Researcher: The site on this six-bladed beta-propeller from Bacteroides combines a greasy strand edge, whose backbone needs hydrogen-bond partners, with a short helix carrying arginines and a methionine. How does a 90-residue minibinder accommodate both?

The target sequence is: MNSPSLWKSKDAIRVKQAFNDTIYTISEQGLTPYLVFELGEWHWNEQQQLDVEGCDKKIAIDYILENAEYIYFHFHTSLYLEESQSYCGFYHKEKKTVVCQKGDSLFDKMNNQHIQIRGVTSDGHFFALLQPDELSDDNQRRMGVEEEGNPIMVMLY

The starting binder is: EDILIDLFLFEEDGKLNFEVKAFKADGEEELTEEEKEIVEEIEERLEEILEEAGDDIEEFIHRAVALAKEYPEYITNIIIKDNGVIIIII

Predicted complex (target, then binder):
């Protein structure tokens, strides 16, 4: 799902097109490059998508989230193949550093809980949405959450 | 050995309120006197924040988050009851 994405970050409007490794800022003057994913040989060429094997050892960026300090990214390698692997991570804009890990979820060590980041609030807080039964029994009791309850919004501060 | 502290923020009868709950990470061991003092300190500070925030839930949350960041080894979550929101301090 290397699909085009459009999002807002503060006063900026961002776009990333499918199979294009550059995030652009949209303005009345057009598109200005904002940030480039330097994928090298892992760049997935649009012509290669005509063939399932064309995704072998290529990166498909699934979605991108942005706040003032970070770019969060989620991607797969070899998306349509049996060895497909998901990854997620953060780019710290000021420090210009990247952390990246295997899997769809971050691990919250203090709560012994996996959380998958799904969005960012208008105030710039990344968040996950959990069904109550995705919390351990201990966490449900500790946090006062009923298993049949509504989805829980977990916000990162 | 280590304690974990959650802050519960809620509205009761049109007024903001809070609870501070402490847990032992691996059991039901009683809190030490030092741990009880930390909990009491947090309760006192959160009470002051509540008085100053009045009925401004946004101000209360922001200041509670700031308080939690002063105790990063202890305070893990702020739970906003009735909204289904958990704030994790990172």

Modeller: Its fourth strand pairs with the target's edge from Met153 to Tyr157, while neighbouring strands face target Arg142 and Met143. All structures and outcomes here are computed, not measured, so real binding may differ. Each step edits the parent, the best design so far. Residues numbered above 100 are the target's; the rest are the binder's.

Researcher: Assume alanine in place of Lys69, which grazes Tyr157, and leucine in place of Pro72, which grazes Met110. Is binding predicted to drop?

Modeller: Yes, sharply, and no reliable pose emerges. Such light contacts don't explain it; the edits may disturb the binder's own helix and loop.

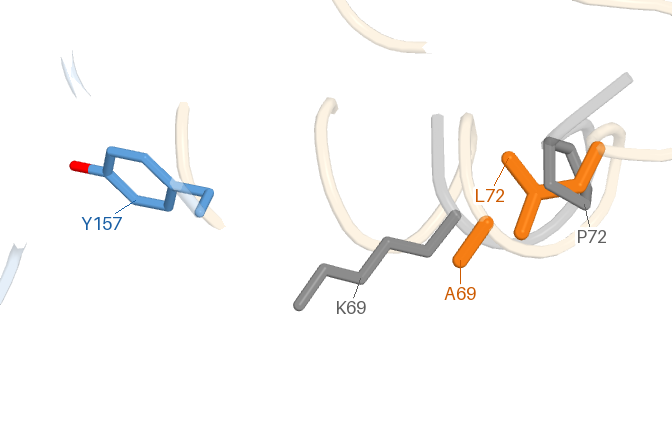
Leucine in place of Pro72 and alanine in place of Lys69, overlaid on the parent's pose near Tyr157, with old side chains gray, new ones orange and target residues blue. Here and below, any dashes link polar atoms that lie close in one sampled model; the text goes by what most predictions agree on, which may be fewer bonds.

Researcher: Phe23 rests against Arg142. Assess whether valine in its place damages binding.

Modeller: It doesn't; predicted binding is stable. Valine scarcely reaches Arg142, and Thr76 loses its hydrogen bond to that arginine. The ring seems dispensable, and the parent stays.

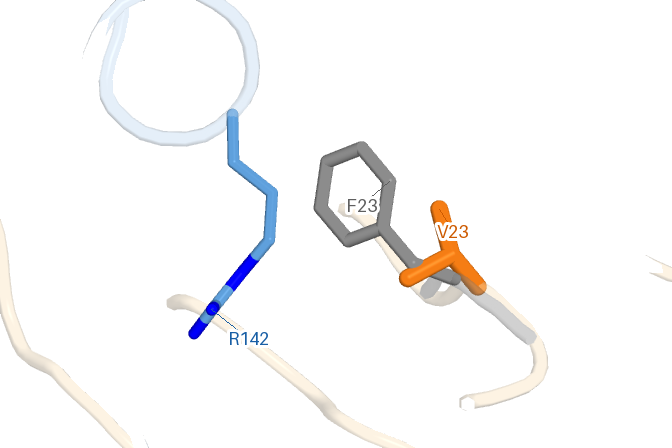
Valine in place of Phe23, with Arg142.

Researcher: Take tyrosine in place of Asp6, arginine in place of Gly84 and valine in place of Ile88. Asp6 salt-bridges Arg142, Gly84 pairs with Met153's backbone, and Ile88 pairs with Met155 and Tyr157 while touching Asp108, Val154 and Leu156. Does that help or hurt?

Modeller: It hurts badly in the prediction, leaving no dependable pose. Losing a charge pair, glycine's flexibility or some hydrophobic bulk could each be responsible.

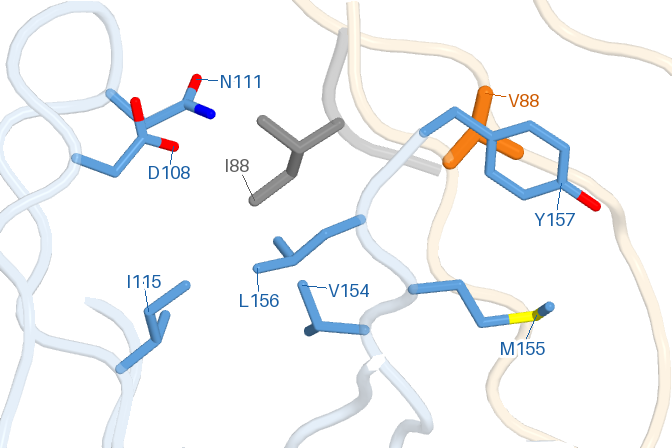
Valine in place of Ile88, overlaid on the parent's pose near Asp108, Val154 and Leu156.

Researcher: Assume valine in place of Ile88 again, now with histidine in place of Val65, which lies against Tyr157. Is binding predicted to drop?

Modeller: Yes, steeply, again without a trustworthy pose. The shared valine edit is suspect, since it might underfill the space beside Val154 and Leu156, but it is never tested alone.

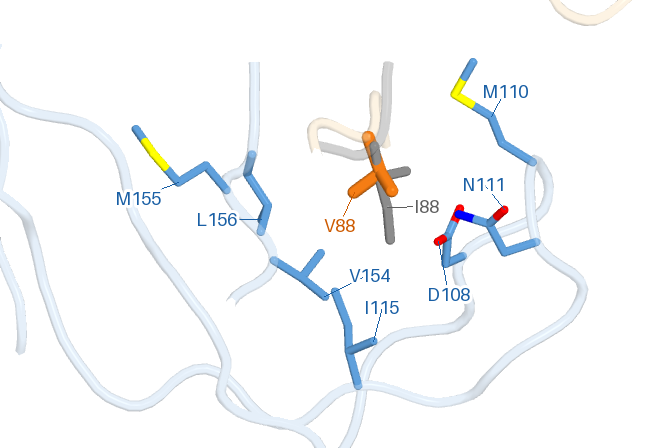
Valine in place of Ile88, with Asp108, Val154 and Leu156.

Researcher: Ile86 touches Met143 and Ile152 and pairs with the backbone of Met153 and Met155. Assess whether threonine in its place damages binding.

Modeller: It doesn't; predicted binding improves, making this the parent. The pose shifts: Thr86 meets Val145 and Ile152 and still bonds to Met153, while Gly84 lets go of it. Ile79 reaches Met143, and Lys81 hydrogen-bonds to the backbone of Met143 and Gly144. Threonine keeps the branched shape that suits strands, and its polarity may favor sliding toward a more exposed position.

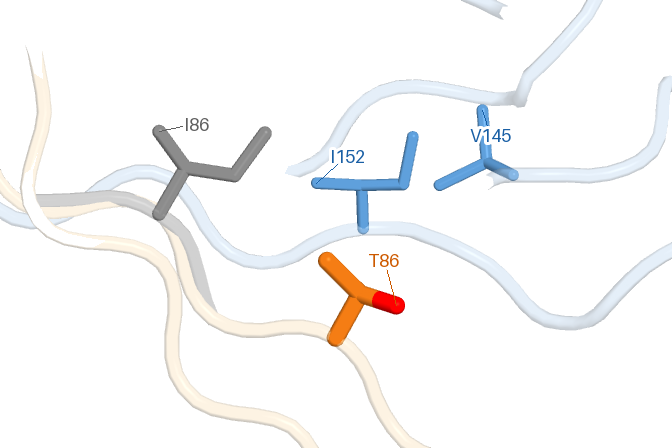
Threonine in place of Ile86, with Val145 and Ile152, the old binder overlaid on the new pose.

Researcher: Phe23 still leans on Arg142. Does arginine in its place help or hurt?

Modeller: Neither, by prediction, so the parent stays. Arg23 forms a salt bridge with Asp138 but sits near the positive Arg142, so attraction and repulsion may cancel.

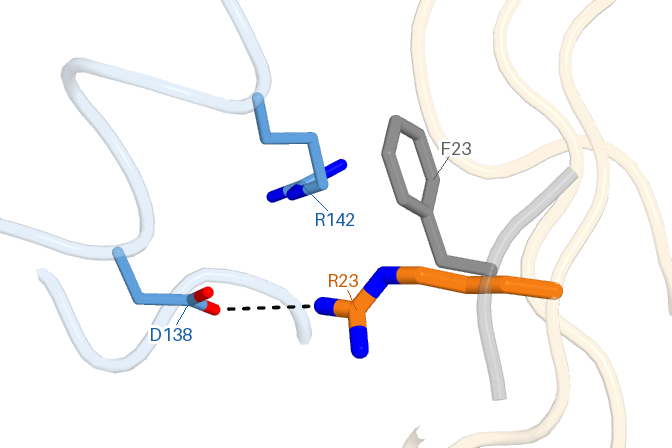
Arginine in place of Phe23, with Asp138 and Arg142.

Researcher: Assume serine in place of that same Phe23, plus aspartate in place of Asn77, which hydrogen-bonds to Asn111. Is binding predicted to drop?

Modeller: No, it's predicted to stay level, and neither edit is kept. Ser23 makes no lasting contact. Asp77 retains the Asn111 bond and pairs with Arg142, but the nearby negative Asp108 may offset that.

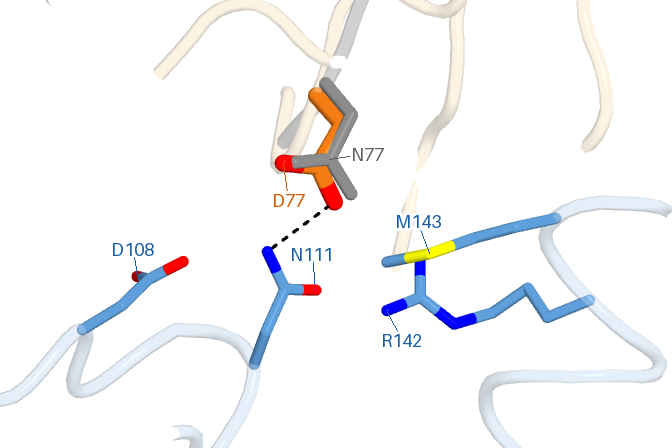
Aspartate in place of Asn77, with Asp108, Asn111 and Arg142.

Researcher: Next come glutamate in place of Phe23, arginine in place of Asn77 and tyrosine in place of Ile87. The old residues contact Arg142, Asn111 and Met155, respectively. Assess whether these damage binding.

Modeller: They don't; modelled binding improves, and all enter the parent. Glu23 salt-bridges Arg141 and Arg142, while Asp6 gives up its bridge. Arg77 lies along Met110 and hydrogen-bonds to Asn111 and Asn139, despite the like charge of Arg142 nearby. Tyr87 covers Met153 and Met155. Matching the arginines' charge and reaching farther from position 77 both plausibly contribute, but the credit can't be divided.

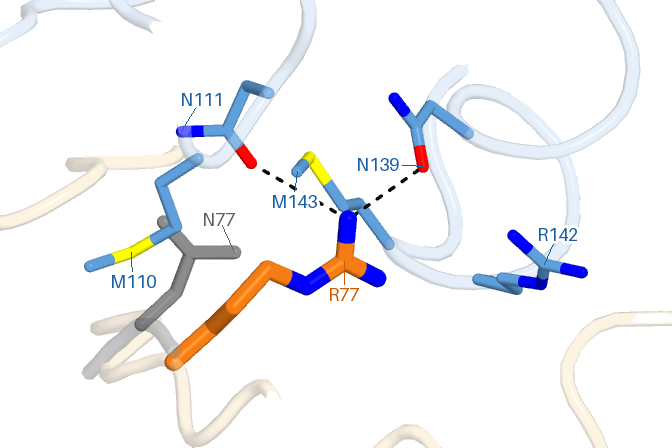
Arginine in place of Asn77, with Met110, Asn111, Asn139 and Arg142.

Researcher: Consider histidine in place of Lys81, leucine in place of Thr86 and valine in place of Ile89. Lys81 bonds to the backbone of Met143 and Gly144, Thr86 meets Val145, Ile152 and Met153, and Ile89 touches Tyr157. Help or hurt?

Modeller: They are predicted to hurt greatly. The pose moves: His81 loses the Gly144 bond, Leu86 lies against Met153 and Met155, and Val89 pairs with the backbone of Met155 and Tyr157. Glu58 and His62 lose contacts with Tyr157. The strand seems to slip into a less favorable alignment.

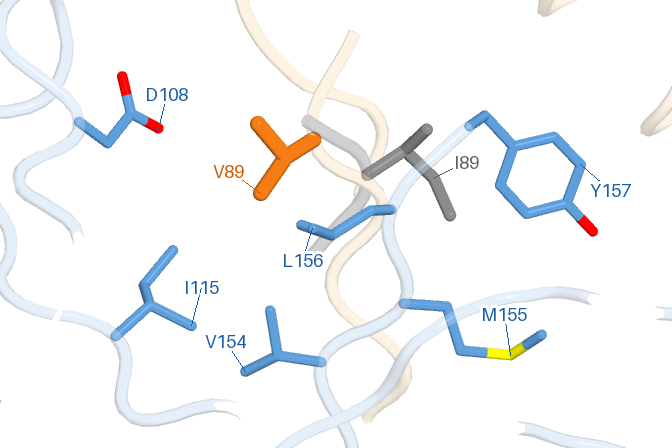
Valine in place of Ile89, with Met155 and Tyr157.

Researcher: Assume valine in place of Leu4, which nestles against Arg142, and glutamine in place of Glu23, which bridges both arginines. Is binding predicted to drop?

Modeller: Yes, by a lot. Val4 hardly reaches Arg142, and Gln23 touches it without forming salt bridges. Asp6 regains its bridge, apparently without compensating. Lost charge, lost packing or both could matter.

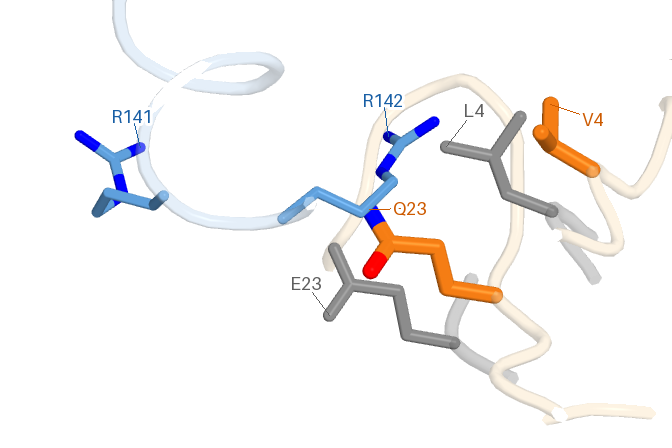
Glutamine in place of Glu23 and valine in place of Leu4, with Arg141 and Arg142.

Researcher: Ile61 touches Tyr157, and Arg77 engages Met110, Asn111 and Asn139. Assess whether lysine in place of Ile61 and valine in place of Arg77 damage binding.

Modeller: They do; predicted binding suffers severely, with no credible pose. Valine's side chain cannot hydrogen-bond, and lysine brings charge to a hydrophobic contact, so either might be at fault.

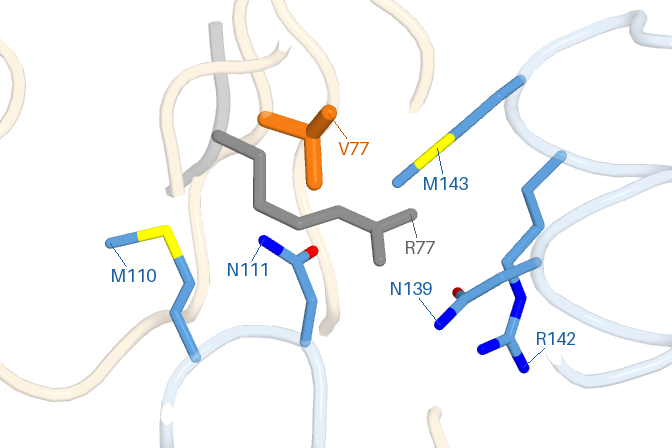
Valine in place of Arg77, overlaid on the parent's pose near Met110, Asn111 and Asn139.

Researcher: What about tyrosine in place of that Arg77, with histidine in place of Gly84, whose backbone bonds to Asn150? Help or hurt?

Modeller: The prediction is that they hurt heavily. In an altered pose, Tyr77 presses against Asn111, Arg142 and Met143 without arginine's hydrogen bonds, and His84 has no stable partner. Leu4, Phe8 and Glu23 lose packing against the target helix. Perhaps the ring displaces that helix's partners, or the loop needs glycine.

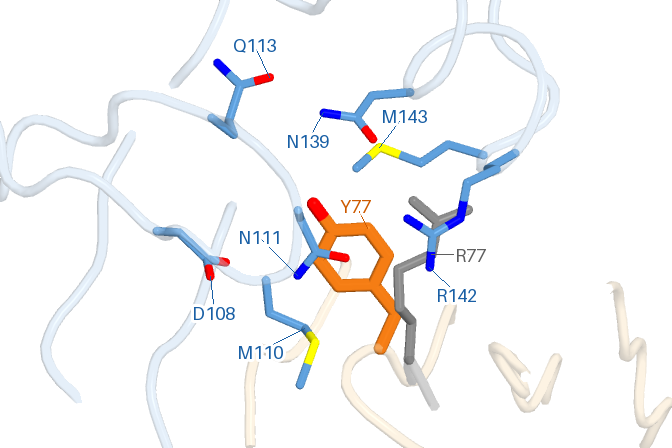
Tyrosine in place of Arg77, with Asn111, Arg142 and Met143.

Researcher: Assume alanine in place of Leu7, which has no regular target contact, and isoleucine in place of Tyr87, which covers Met153 and Met155. Is binding predicted to drop?

Modeller: No, it's predicted to rise, and both edits join the parent. Ala7 stays off the interface, Ile87 covers the same methionines, and Glu58 gains contact with His125. Tyrosine appears unnecessary. Isoleucine may suit the strand better, or alanine may act through the fold; the contacts don't settle it.

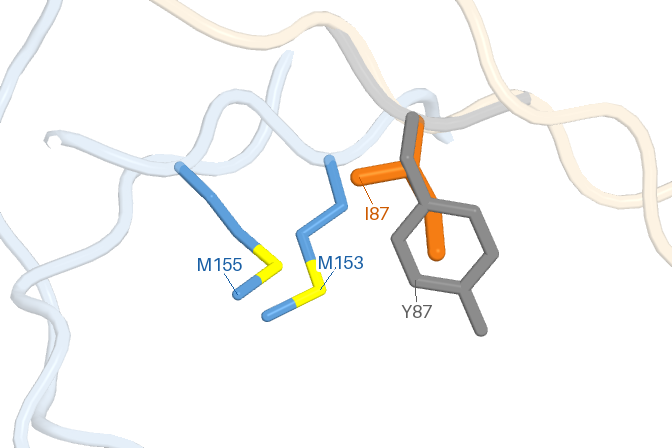
Isoleucine in place of Tyr87, with Met153 and Met155.

Researcher: Ala25 bonds to Arg142 through its backbone. Assess whether aspartate in its place damages binding.

Modeller: It doesn't; computed binding holds steady, and the parent stays. Asp25 keeps that bond and adds no salt bridge, so the side chain probably matters little.

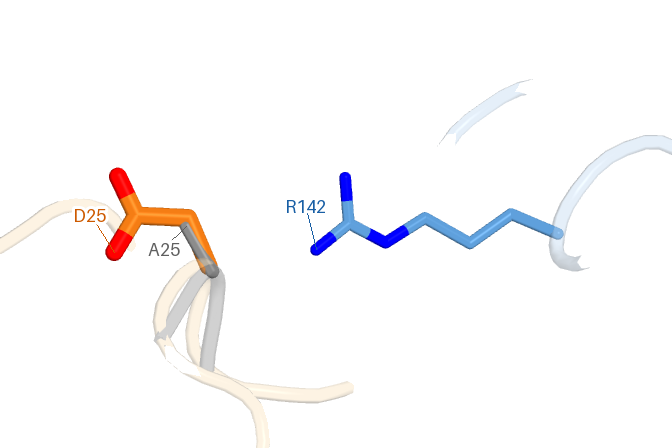
Aspartate in place of Ala25, with Arg142.

Researcher: Asp6 now only brushes Arg142. Does phenylalanine in its place help or hurt?

Modeller: It hurts predicted binding. Phe6 lodges against Met110, Arg142 and Met143, but Arg77 loses its bonds to Asn111 and Asn139. The ring likely crowds Arg77, costing more than the added packing returns.

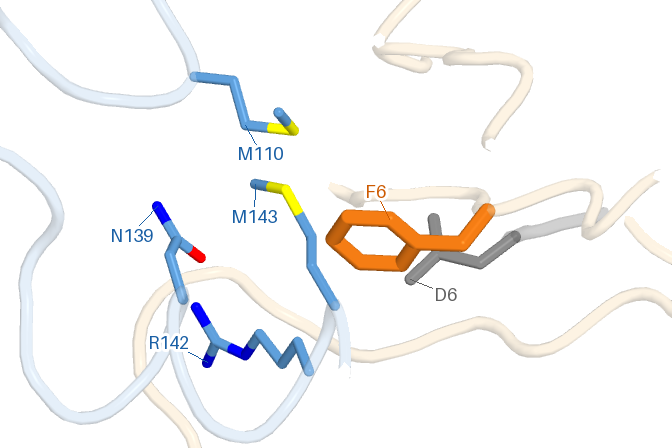
Phenylalanine in place of Asp6, with Met110, Arg142 and Met143.

Researcher: Assume leucine in place of Phe8, which sits against Met143. Is binding predicted to drop?

Modeller: No, it's predicted to stay about level, leaving the parent unchanged. Leu8 only skims Arg142 and Met143. Other binder residues also cover Met143, which may make the ring expendable.

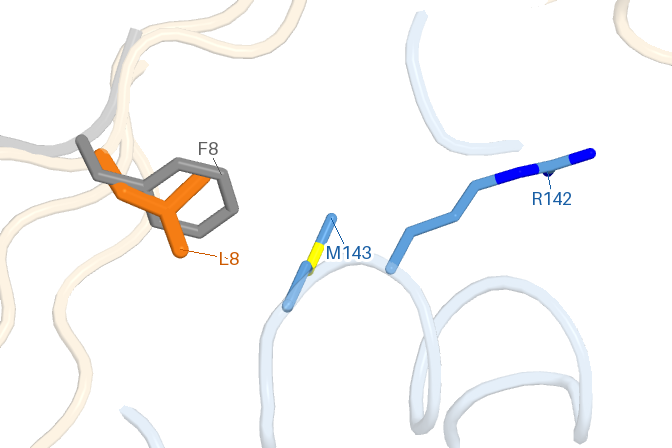
Leucine in place of Phe8, with Arg142 and Met143.

Researcher: Leu4 touches Arg142, and Ile87 covers Met153 and Met155. Assess whether tyrosine in place of Leu4 and glutamate in place of Ile87 damage binding.

Modeller: They do; modelled binding suffers greatly. The pose changes, Tyr4 moves to Met110, and Glu23 loses its bridge to Arg141. Glu87 pairs with the backbone of Met153 and Met155 and bonds to Asn111, but lands among Met143, Val154 and the negative Asp108. That looks a poor setting for an acid, though tyrosine may share the blame.

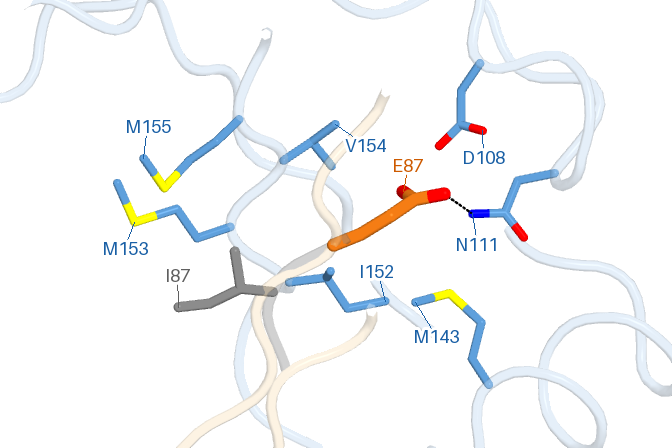
Glutamate in place of Ile87, with Asp108, Asn111, Met143 and Val154.

Researcher: Take phenylalanine in place of Glu23, aspartate in place of His62 and asparagine in place of Arg77. Glu23 bridges the arginines, His62 touches Tyr157, and Arg77 reaches Met110, Met143, Asn111 and Asn139. Help or hurt?

Modeller: They hurt predicted binding substantially. Phe23 touches Arg142 without salt bridges, Asp62 scarcely meets Tyr157, and Asn77 keeps only the Asn111 bond. This fits Glu23 and Arg77 being valuable, although the His62 edit confounds it.

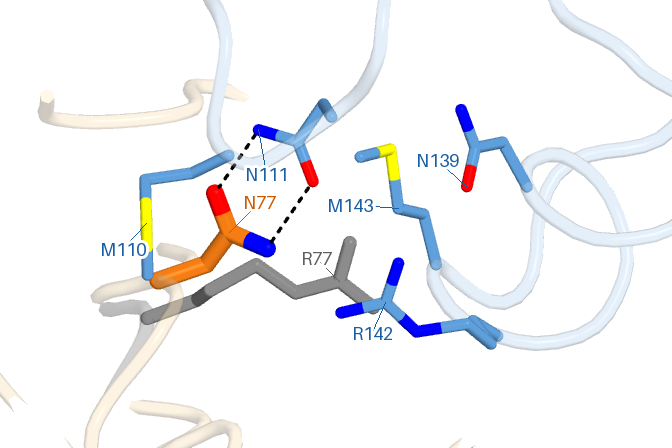
Asparagine in place of Arg77, with Met110, Asn111 and Asn139.

Researcher: Which design comes out best overall?

Modeller: The one with alanine in place of Leu7, glutamate in place of Phe23, arginine in place of Asn77 and threonine in place of Ile86. It is predicted to bind far better than the start, with a confidently modelled interface.

Its sequence is: EDILIDAFLFEEDGKLNFEVKAEKADGEEELTEEEKEIVEEIEERLEEILEEAGDDIEEFIHRAVALAKEYPEYITRIIIKDNGVTIIII

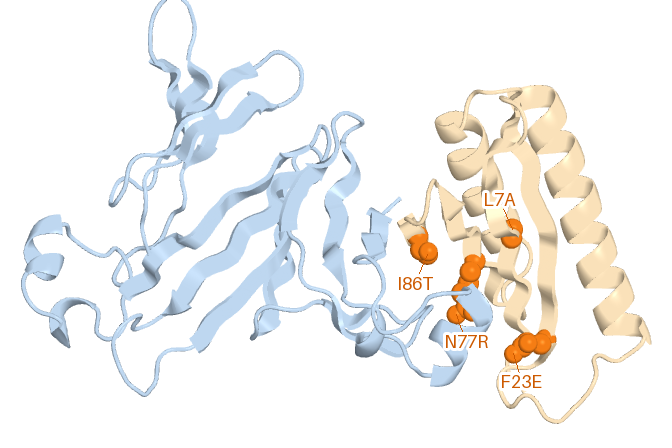
The final complex, with the target pale blue, the binder pale orange and side chains that differ from the start as orange spheres.

Researcher: So what does this target want from a binder?

Modeller: The predictions favor a strand paired with the target's edge from Met153 to Tyr157, with threonine at binder position 86, the only edit that improves things alone, followed by branched hydrophobic residues at 87 to 90. Ile61 and His62 rest against Tyr157. At the target helix, they favor glutamate at 23 for Arg141 and Arg142, leucine at 4 against Arg142, isoleucine at 79 against Met143, and lysine at 81 for backbone hydrogen bonds. Position 77 seems to want arginine's reach to Asn111 and Asn139. Much of this rests on combined edits.

Positions 8 and 25 tolerate the edits tried. The predictions argue against a bulky ring at 6 and, less directly, against an acid at 87, trimming Ile88, replacing Gly84, or letting the paired strand slip from its final alignment.